How does a binder grip a surface where greasy side chains lie among charged ones? Covering nonpolar groups is favorable, but every polar group stripped of water needs a new partner, and both demands must be met in one shape. That is the problem posed by this site on a MarR family transcriptional regulator from Nocardia, a patch that spans helix, strand and loop. Our binder is a nanobody, with three binding loops, CDR1 to CDR3, on a supporting framework.

The target sequence: MAFTESEAKVLGALSNLDPTEALAVRQLCRATRLPETSIHRALLRLSRTGLAMGTLQGPARWRCTNRGRLAITRPVYREYAGTRP

The starting nanobody: QVQLQESGGGLVQAGGSLRLSCAASGYTGNVTMEGWYRQAPGKEREFVAAIGWSIVANYADSVKGRFTISRDNAKNTVYLQMNSLKPEDTAVYYCAALDSLEKDSLYWGQGTQVTVSS

Predicted structure:
Amino acid sequence: MAFTESEAKVLGALSNLDPTEALAVRQLCRATRLPETSIHRALLRLSRTGLAMGTLQGPARWRCTNRGRLAITRPVYREYAGTRP
Amino acid sequence: QVQLQESGGGLVQAGGSLRLSCAASGYTGNVTMEGWYRQAPGKEREFVAAIGWSIVANYADSVKGRFTISRDNAKNTVYLQMNSLKPEDTAVYYCAALDSLEKDSLYWGQGTQVTVSS
């Protein structure tokens, strides 16, 4: 499974959250330094593949799924996983 | 823009079943989540069930084991199978969709009345 850079950054940020945490799009913008349009497109693709999941609410809050946590641990994506230095 | 149309509501005896449908039309390519809320008279609208494109489903605790949400992607339709209905399930049921574009709110259908009599 190949991620775009935006998808990897978004999934990485979500994978570093505590299990009870979820982020709104504006928080993801701050965490990834990506514009909102990039966040929305990444979340669309991540949600369609089952790697991220939003809440059905406005505004939605997003979290990483178990499949997403496994996907981001692949060696090709290690610079995004565990993004805390 | 996505448009949502509910159907399948009605009057049913306690213990009975109904199946609600939510047909989506317009542009659906950015929809990430769909599902159902309900609102009883004098109460706040409450979450019932949601489903994503990867068929992951979530349910409110009050409906787990009785309601099942499903999706037919060929028909752009989401279903809510409601079994073992109780009078407290009486409400207007609203279909809702989360569009991934810059929206702070959900898209809503007009609602369908479900009435469960004892």

Residues are numbered sequentially along each chain, with no antibody numbering scheme. All structures and effects on binding here are computed, not measured, and reflect how a prediction model judges the interface.

In the starting model, binder Y37, F47, A50 and L106 gather around L56 in a target loop, and Y37 also hydrogen bonds to its backbone. Binder T32 and L98 meet target W62, while binder M33 and V56 cover target M53. On a target helix, R48 lies against binder W53 and hydrogen bonds to the backbone of binder G29. This nanobody is our first working design. Every swap is in the binder, and each new design is built from the working design and compared with it.

What happens with N58Y in CDR2, together with E102D and L106F in CDR3?

Result: Predicted binding is greatly reduced. L106 rests against target L56 and Q57, whereas N58 and E102 only graze the target. A rigid ring may fit poorly in the leucine's place, but the model cannot place this design reliably, and no swap can be singled out.

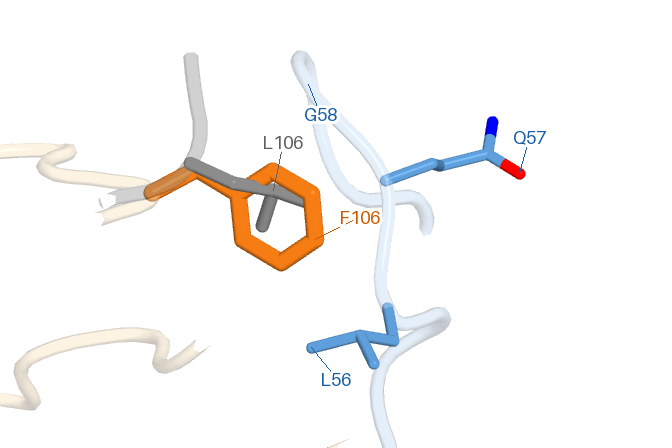
L106F overlaid on the earlier pose near target L56, Q57 and G58, with the old side chain gray, the new one orange and target residues blue. Each close-up shows one of several predicted models, with close polar atoms joined by dashes; the text follows the consensus of the predictions, so the two can differ.

How about M33L and E34T in CDR1, with W53V and S54A in CDR2?

Result: This design is predicted to bind far worse. It alters two packing residues, M33 on target M53 and W53 on target R48. Valine offers arginine much less surface than tryptophan's flat ring, a plausible cost, though there is no trustworthy pose to confirm it.

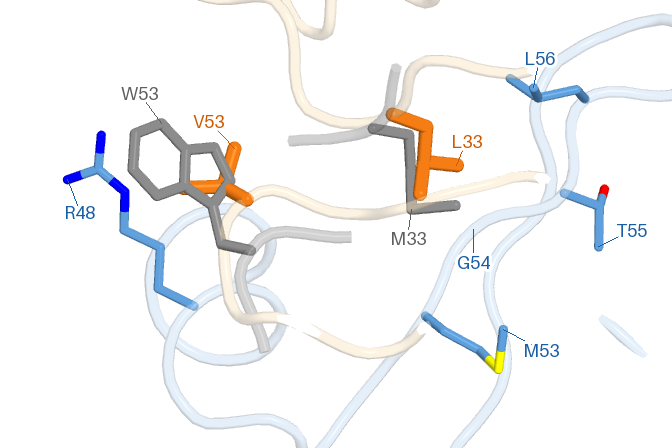
M33L and W53V, with target R48, M53 and L56.

What if S54D in CDR2 joins L98E, L101Y and E102I in CDR3?

Result: Predicted binding falls sharply, and the pose becomes uncertain. Of these positions, only L98 makes substantial contact, with target A60 and W62. Burying a glutamate against those nonpolar groups would be expensive, although the other swaps may contribute.

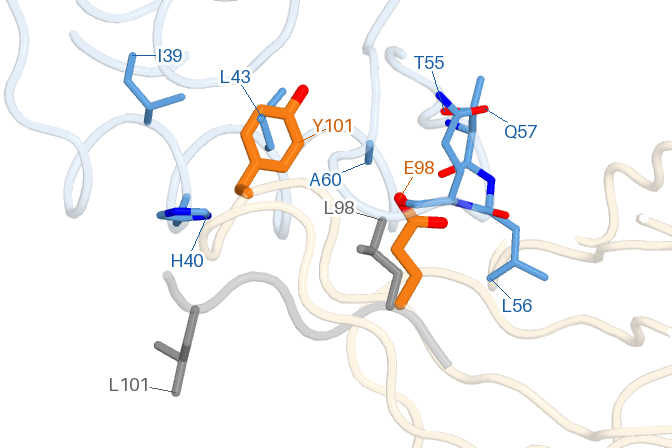
L101Y and L98E superimposed on the earlier pose, near target H40, L56 and A60.

Where do W53V in CDR2 and S100I and D104L in CDR3 take us?

Result: The design is predicted to bind worse. It gives up the tryptophan against target R48 and enlarges S100, whose backbone hydrogen bonds to target H40. D104 only skims target G58 and P59. With no dependable pose, we cannot say what the new side chains touch.

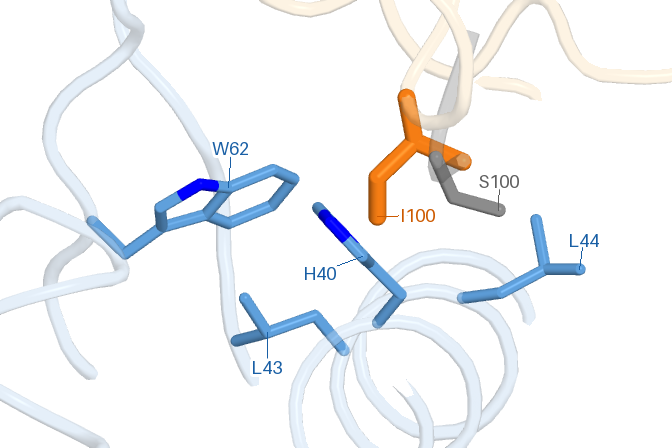
S100I beside target H40, L43, L44 and W62.

What does T32V, in CDR1, do alone?

Result: Predicted binding is essentially unchanged, so the swap is not kept. Valine has threonine's shape, with a methyl replacing the hydroxyl, and touches the same target residues, L44, S47 and W62. The hydroxyl thus seems dispensable. The backbones of binder T28 and V31 gain hydrogen bonds to target R48, without evident benefit.

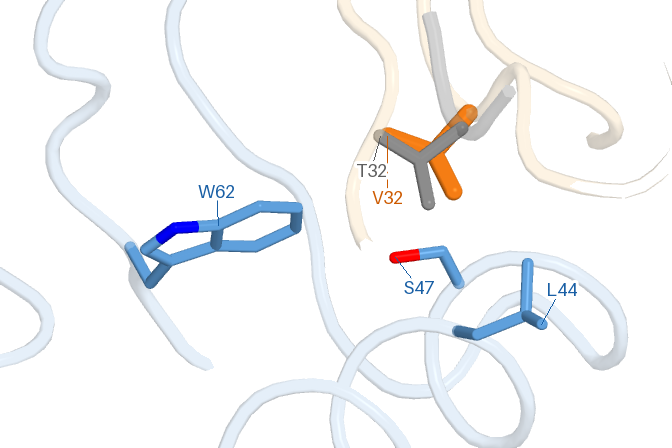
T32V with target L44, S47 and W62.

What comes of G35F in CDR1, V56I in CDR2, and A96I and L101I in CDR3?

Result: Predicted binding is much reduced, with no clear placement of the binder. G35 and A96 are small residues at the edge of target L56, so enlarging both may crowd it. The change at binder V56, which lies on target M53, could also matter.

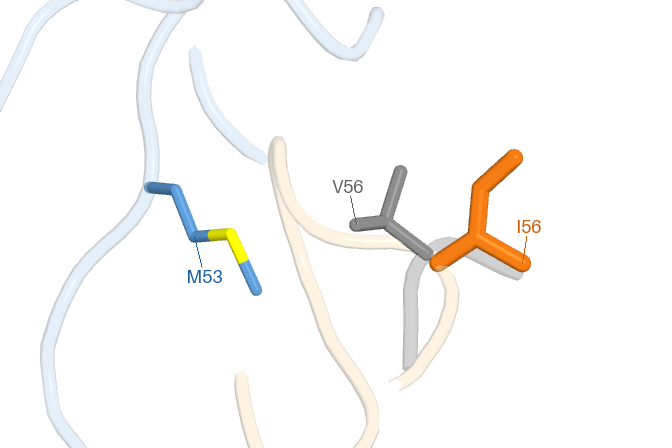
V56I laid over the earlier pose beside target M53.

How does the binder respond to M33I and G35A in CDR1, plus N58Q in CDR2?

Result: It is predicted to bind far worse. M33 leans on target M53, while G35 and N58 just brush target L56 and M53, respectively. These are chemically modest swaps, and without a reliable new pose the contacts do not explain the loss.

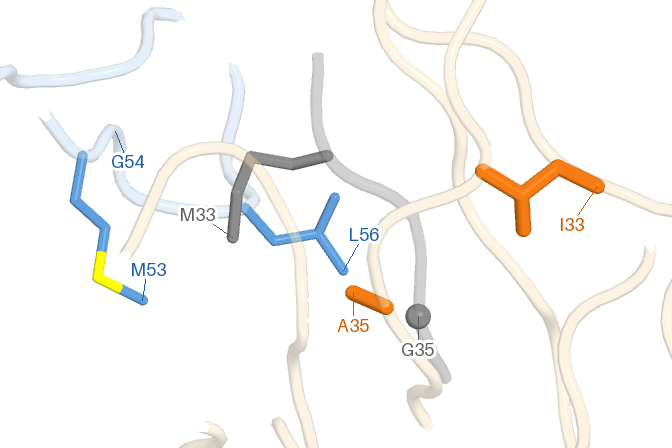
M33I and G35A overlaid on the earlier pose, with target M53, G54 and L56.

What about the single CDR3 swap L106R?

Result: Predicted binding is greatly reduced, and here one swap is responsible. Leucine supplies a compact nonpolar surface against target L56 and Q57. Arginine is longer and charged, probably a poor match for that spot, and the model no longer settles on a pose.

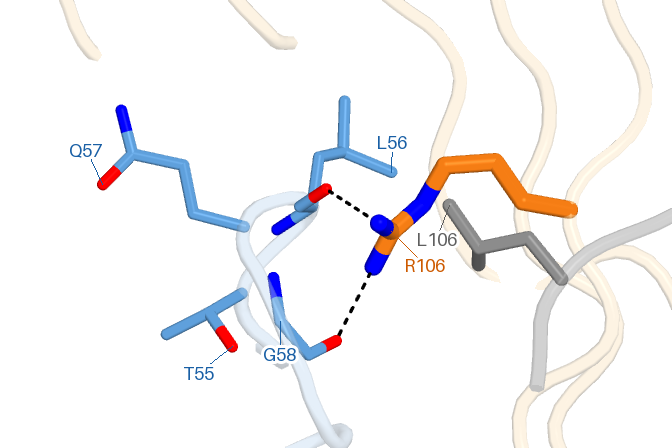
L106R near target T55, L56, Q57 and G58.

What follows from E34V in CDR1, A50F and V56F in CDR2, and D104S in CDR3?

Result: This combination is predicted to bind much worse, and its placement is unclear. Binder A50 and V56 already sit against target L56 and M53, respectively, so there may be no room for two phenyl rings. E34 and D104 make only light contact, but removing their charges could also play a part.

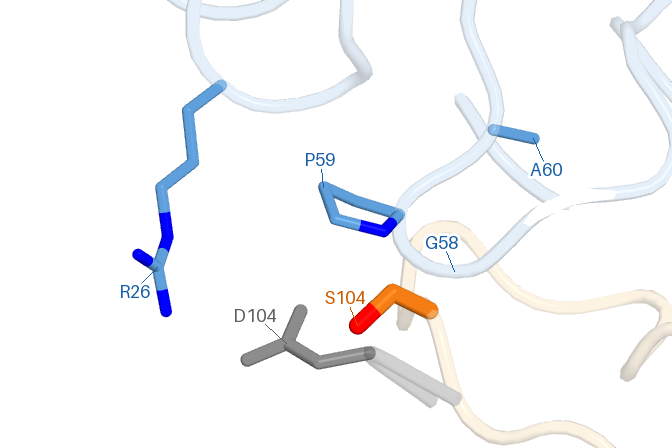
D104S superimposed on the earlier pose, near target R26, G58, P59 and A60.

What does S105D, in CDR3, do by itself?

Result: Predicted binding stays about the same. Serine and aspartate each make only glancing contact with target G58, so the added charge probably has little to act on. The working design keeps its serine.

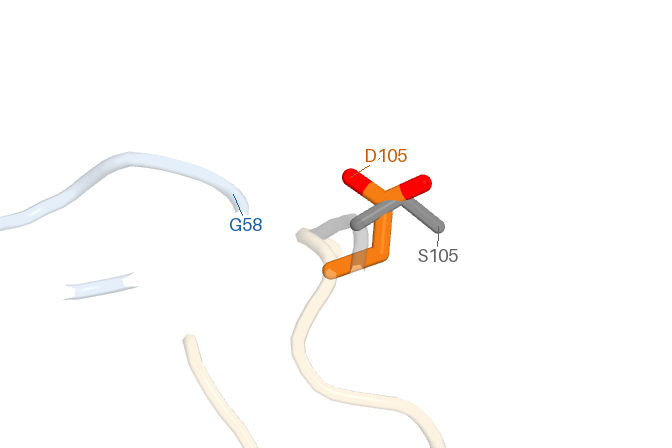
S105D beside target G58.

And the same exchange elsewhere in CDR3, S100D?

Result: Predicted binding is severely reduced, leaving no reliable pose. S100 bonds through its backbone to target H40, in a neighborhood that includes target L43, L44 and W62. A carboxylate there would probably lose water without finding an adequate partner. The starting nanobody remains the working design.

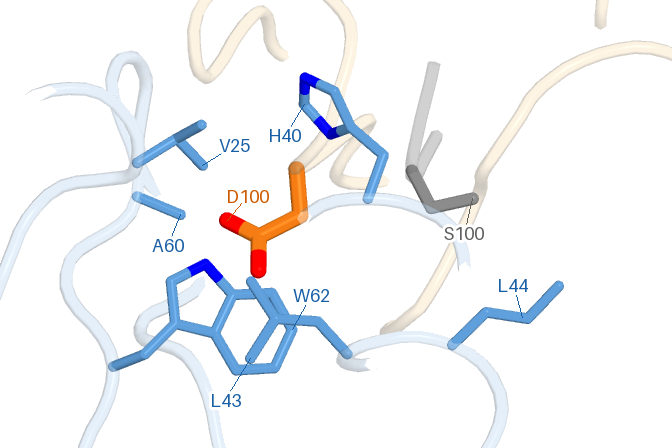
S100D laid over the earlier pose, with target H40, L43, L44 and W62.

What if M33I and E34T in CDR1 come with N58D in CDR2?

Result: Predicted binding is improved, and all three swaps enter the working design. Where N58 only grazes target M53, D58 forms a salt bridge with R63 on a target strand. Position 33 shifts its packing from target M53 toward G54, L56 and W62, and binder V56 gains contact with target T65. T34, like the glutamate before it, hardly meets target L56.

The salt bridge is an attractive explanation, since the tyrosine and glutamine tried at 58 cannot form one, but no design isolates it. Notice that M33I and E34T have each appeared in a design predicted to bind far worse: a group's outcome need not apply to each member.

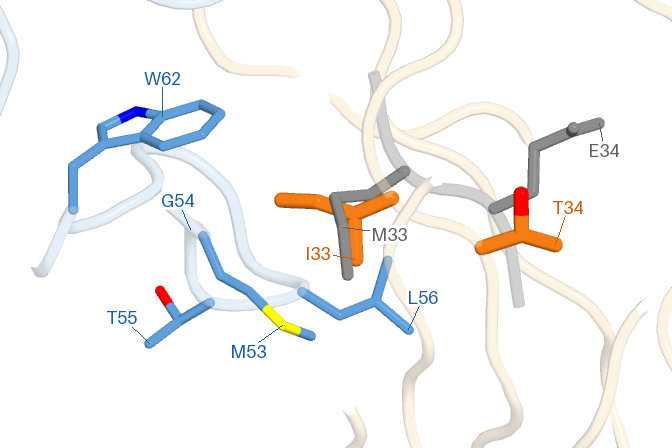
M33I and E34T, with target M53, G54, L56 and W62.

How does S100V, in CDR3, fare on this background?

Result: The design is predicted to bind better, and V100 is carried forward. The backbone hydrogen bond to target H40 gives way to packing against H40 and L44, while binder K103 gains a salt bridge with target E36. Set beside the aspartate result, this suggests that the helix favors a small nonpolar partner. Isoleucine is similar, but its earlier loss comes with two other swaps on a different background, so we cannot tell whether it is too large.

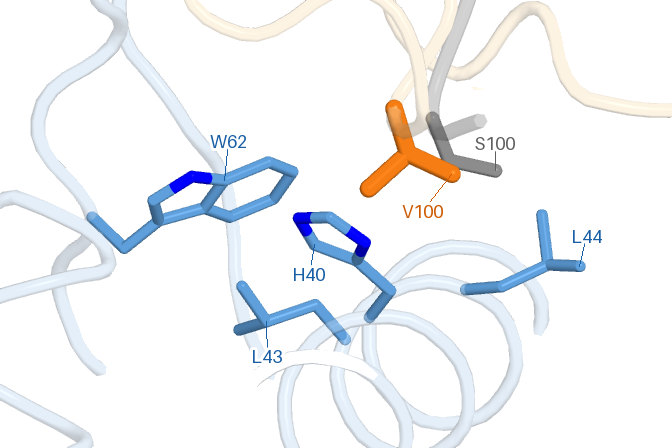
S100V among target H40, L43, L44 and W62.

What does L106R do in the present working design?

Result: Predicted binding is again greatly reduced, this time with a pose to inspect. Arginine still lies against target L56 and hydrogen bonds to the backbones of target L56 and G58. Leucine's packing on target Q57 is gone, though binder F47 now reaches that residue, and binder L98 loses target W62. The new hydrogen bonds apparently fail to repay the cost of a partly buried charge and disturbed packing. L106 stays.

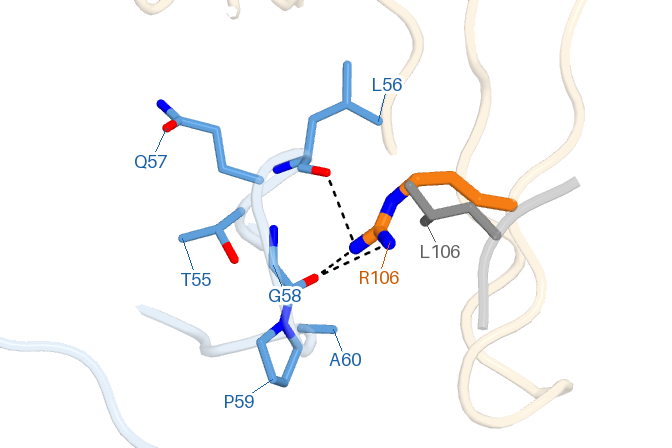
L106R along the target loop from T55 to A60.

What about G52R in CDR2, with L98N and L101M in CDR3?

Result: The design is predicted to bind far worse, and the model cannot position it with confidence. G52 sits at the fringe of target M53, where arginine may not fit. Asparagine puts a polar amide where L98 covers target A60 and W62, and methionine replaces a leucine now resting on target H40. Any of these could contribute.

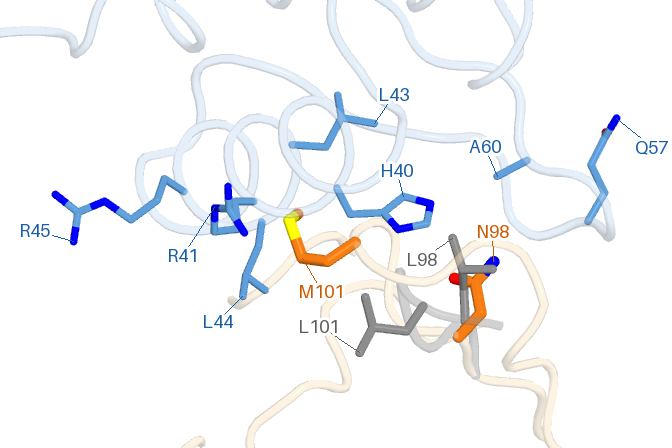
L101M and L98N overlaid on the earlier pose, near target H40, L44 and A60.

Where do we land with T32V in CDR1, G52S and S54A in CDR2, and K103R in CDR3?

Result: Predicted binding is improved, and the working design takes all four swaps. V32 keeps threonine's contacts with target L44 and S47 and adds W62, which T32 no longer packs against on this background. S52 and A54 touch the target only lightly. R103 preserves lysine's salt bridge with target E36, but brings its positive charge near target R26. Meanwhile, binder L98 loses target W62, and binder V100 loses target L44. These mixed contacts do not clearly explain the gain, and T32V alone makes little difference in the starting nanobody, so the credit belongs to the set.

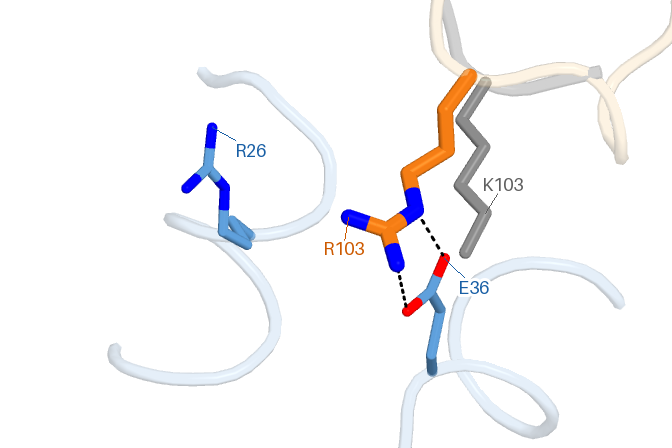
K103R with target R26 and E36.

What happens when W53V and V56G in CDR2 accompany D104I in CDR3?

Result: Predicted binding is much reduced, and the swaps are dropped. I104 packs against target V25 and H40, where aspartate only skims G58 and P59. Binder I55, L98 and V100 also gain packing. But V53 scarcely reaches target R48, and glycine at 56 gives up valine's hold on target M53 and T65. CDR1 loosens as well: V32 leaves target L44 and W62, and I33 leaves target M53. The losses across CDR1 and CDR2 seem to outweigh the gains.

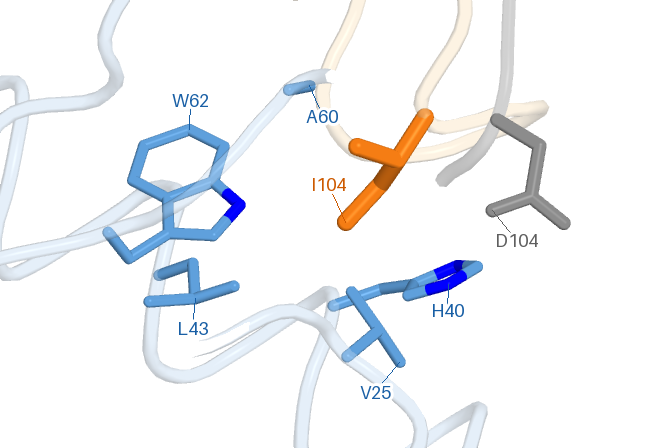
D104I, with the old binder laid onto the new pose, near target V25, H40, L43, A60 and W62.

The best design overall is therefore the working design carrying T32V, M33I, E34T, G52S, S54A, N58D, S100V and K103R. It is predicted to bind far better than the starting nanobody, and its interface is modelled with confidence.

Its sequence: QVQLQESGGGLVQAGGSLRLSCAASGYTGNVVITGWYRQAPGKEREFVAAISWAIVADYADSVKGRFTISRDNAKNTVYLQMNSLKPEDTAVYYCAALDVLERDSLYWGQGTQVTVSS

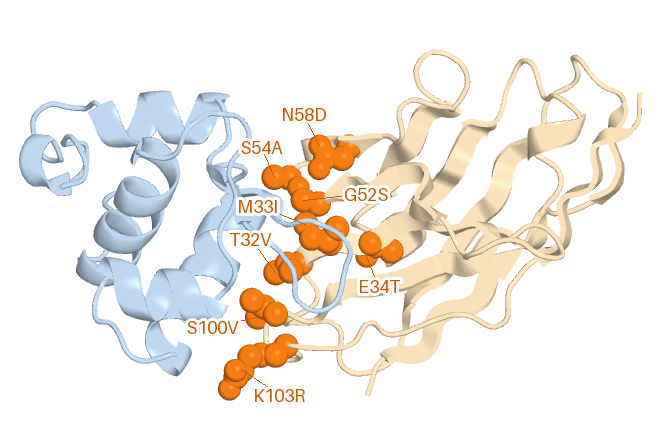
The whole final complex, with the target pale blue, the binder pale orange and the side chains that differ from the start as orange spheres.

So what does this target want from a binder? The predictions favor a close, largely nonpolar enclosure for target L56, built from binder I33, Y37, F47, A50, A96 and L106, with Y37 also bonding to the target backbone. Next to it, they favor aliphatic side chains: binder V32 on target L44, S47 and W62, binder I33 and V56 on target M53, and binder L98 and L101 on target A60 and H40, respectively. Valine is preferred to serine at binder position 100. Target R48 is met by the G29 backbone and the broad ring of W53. Charges appear most useful where they have an opposite partner, as binder D58 has in target R63 and binder R103 in target E36.

The clearest things to avoid are arginine at binder position 106 and aspartate at 100, each enough alone to reduce predicted binding greatly. With less certainty, because the swaps come in groups, the predictions also disfavor a polar residue at 98, shrinking W53 or V56, and adding much bulk at 35, 50, 52, 56 or 96. Overall, they favor keeping the nonpolar center snug and pairing charges around it.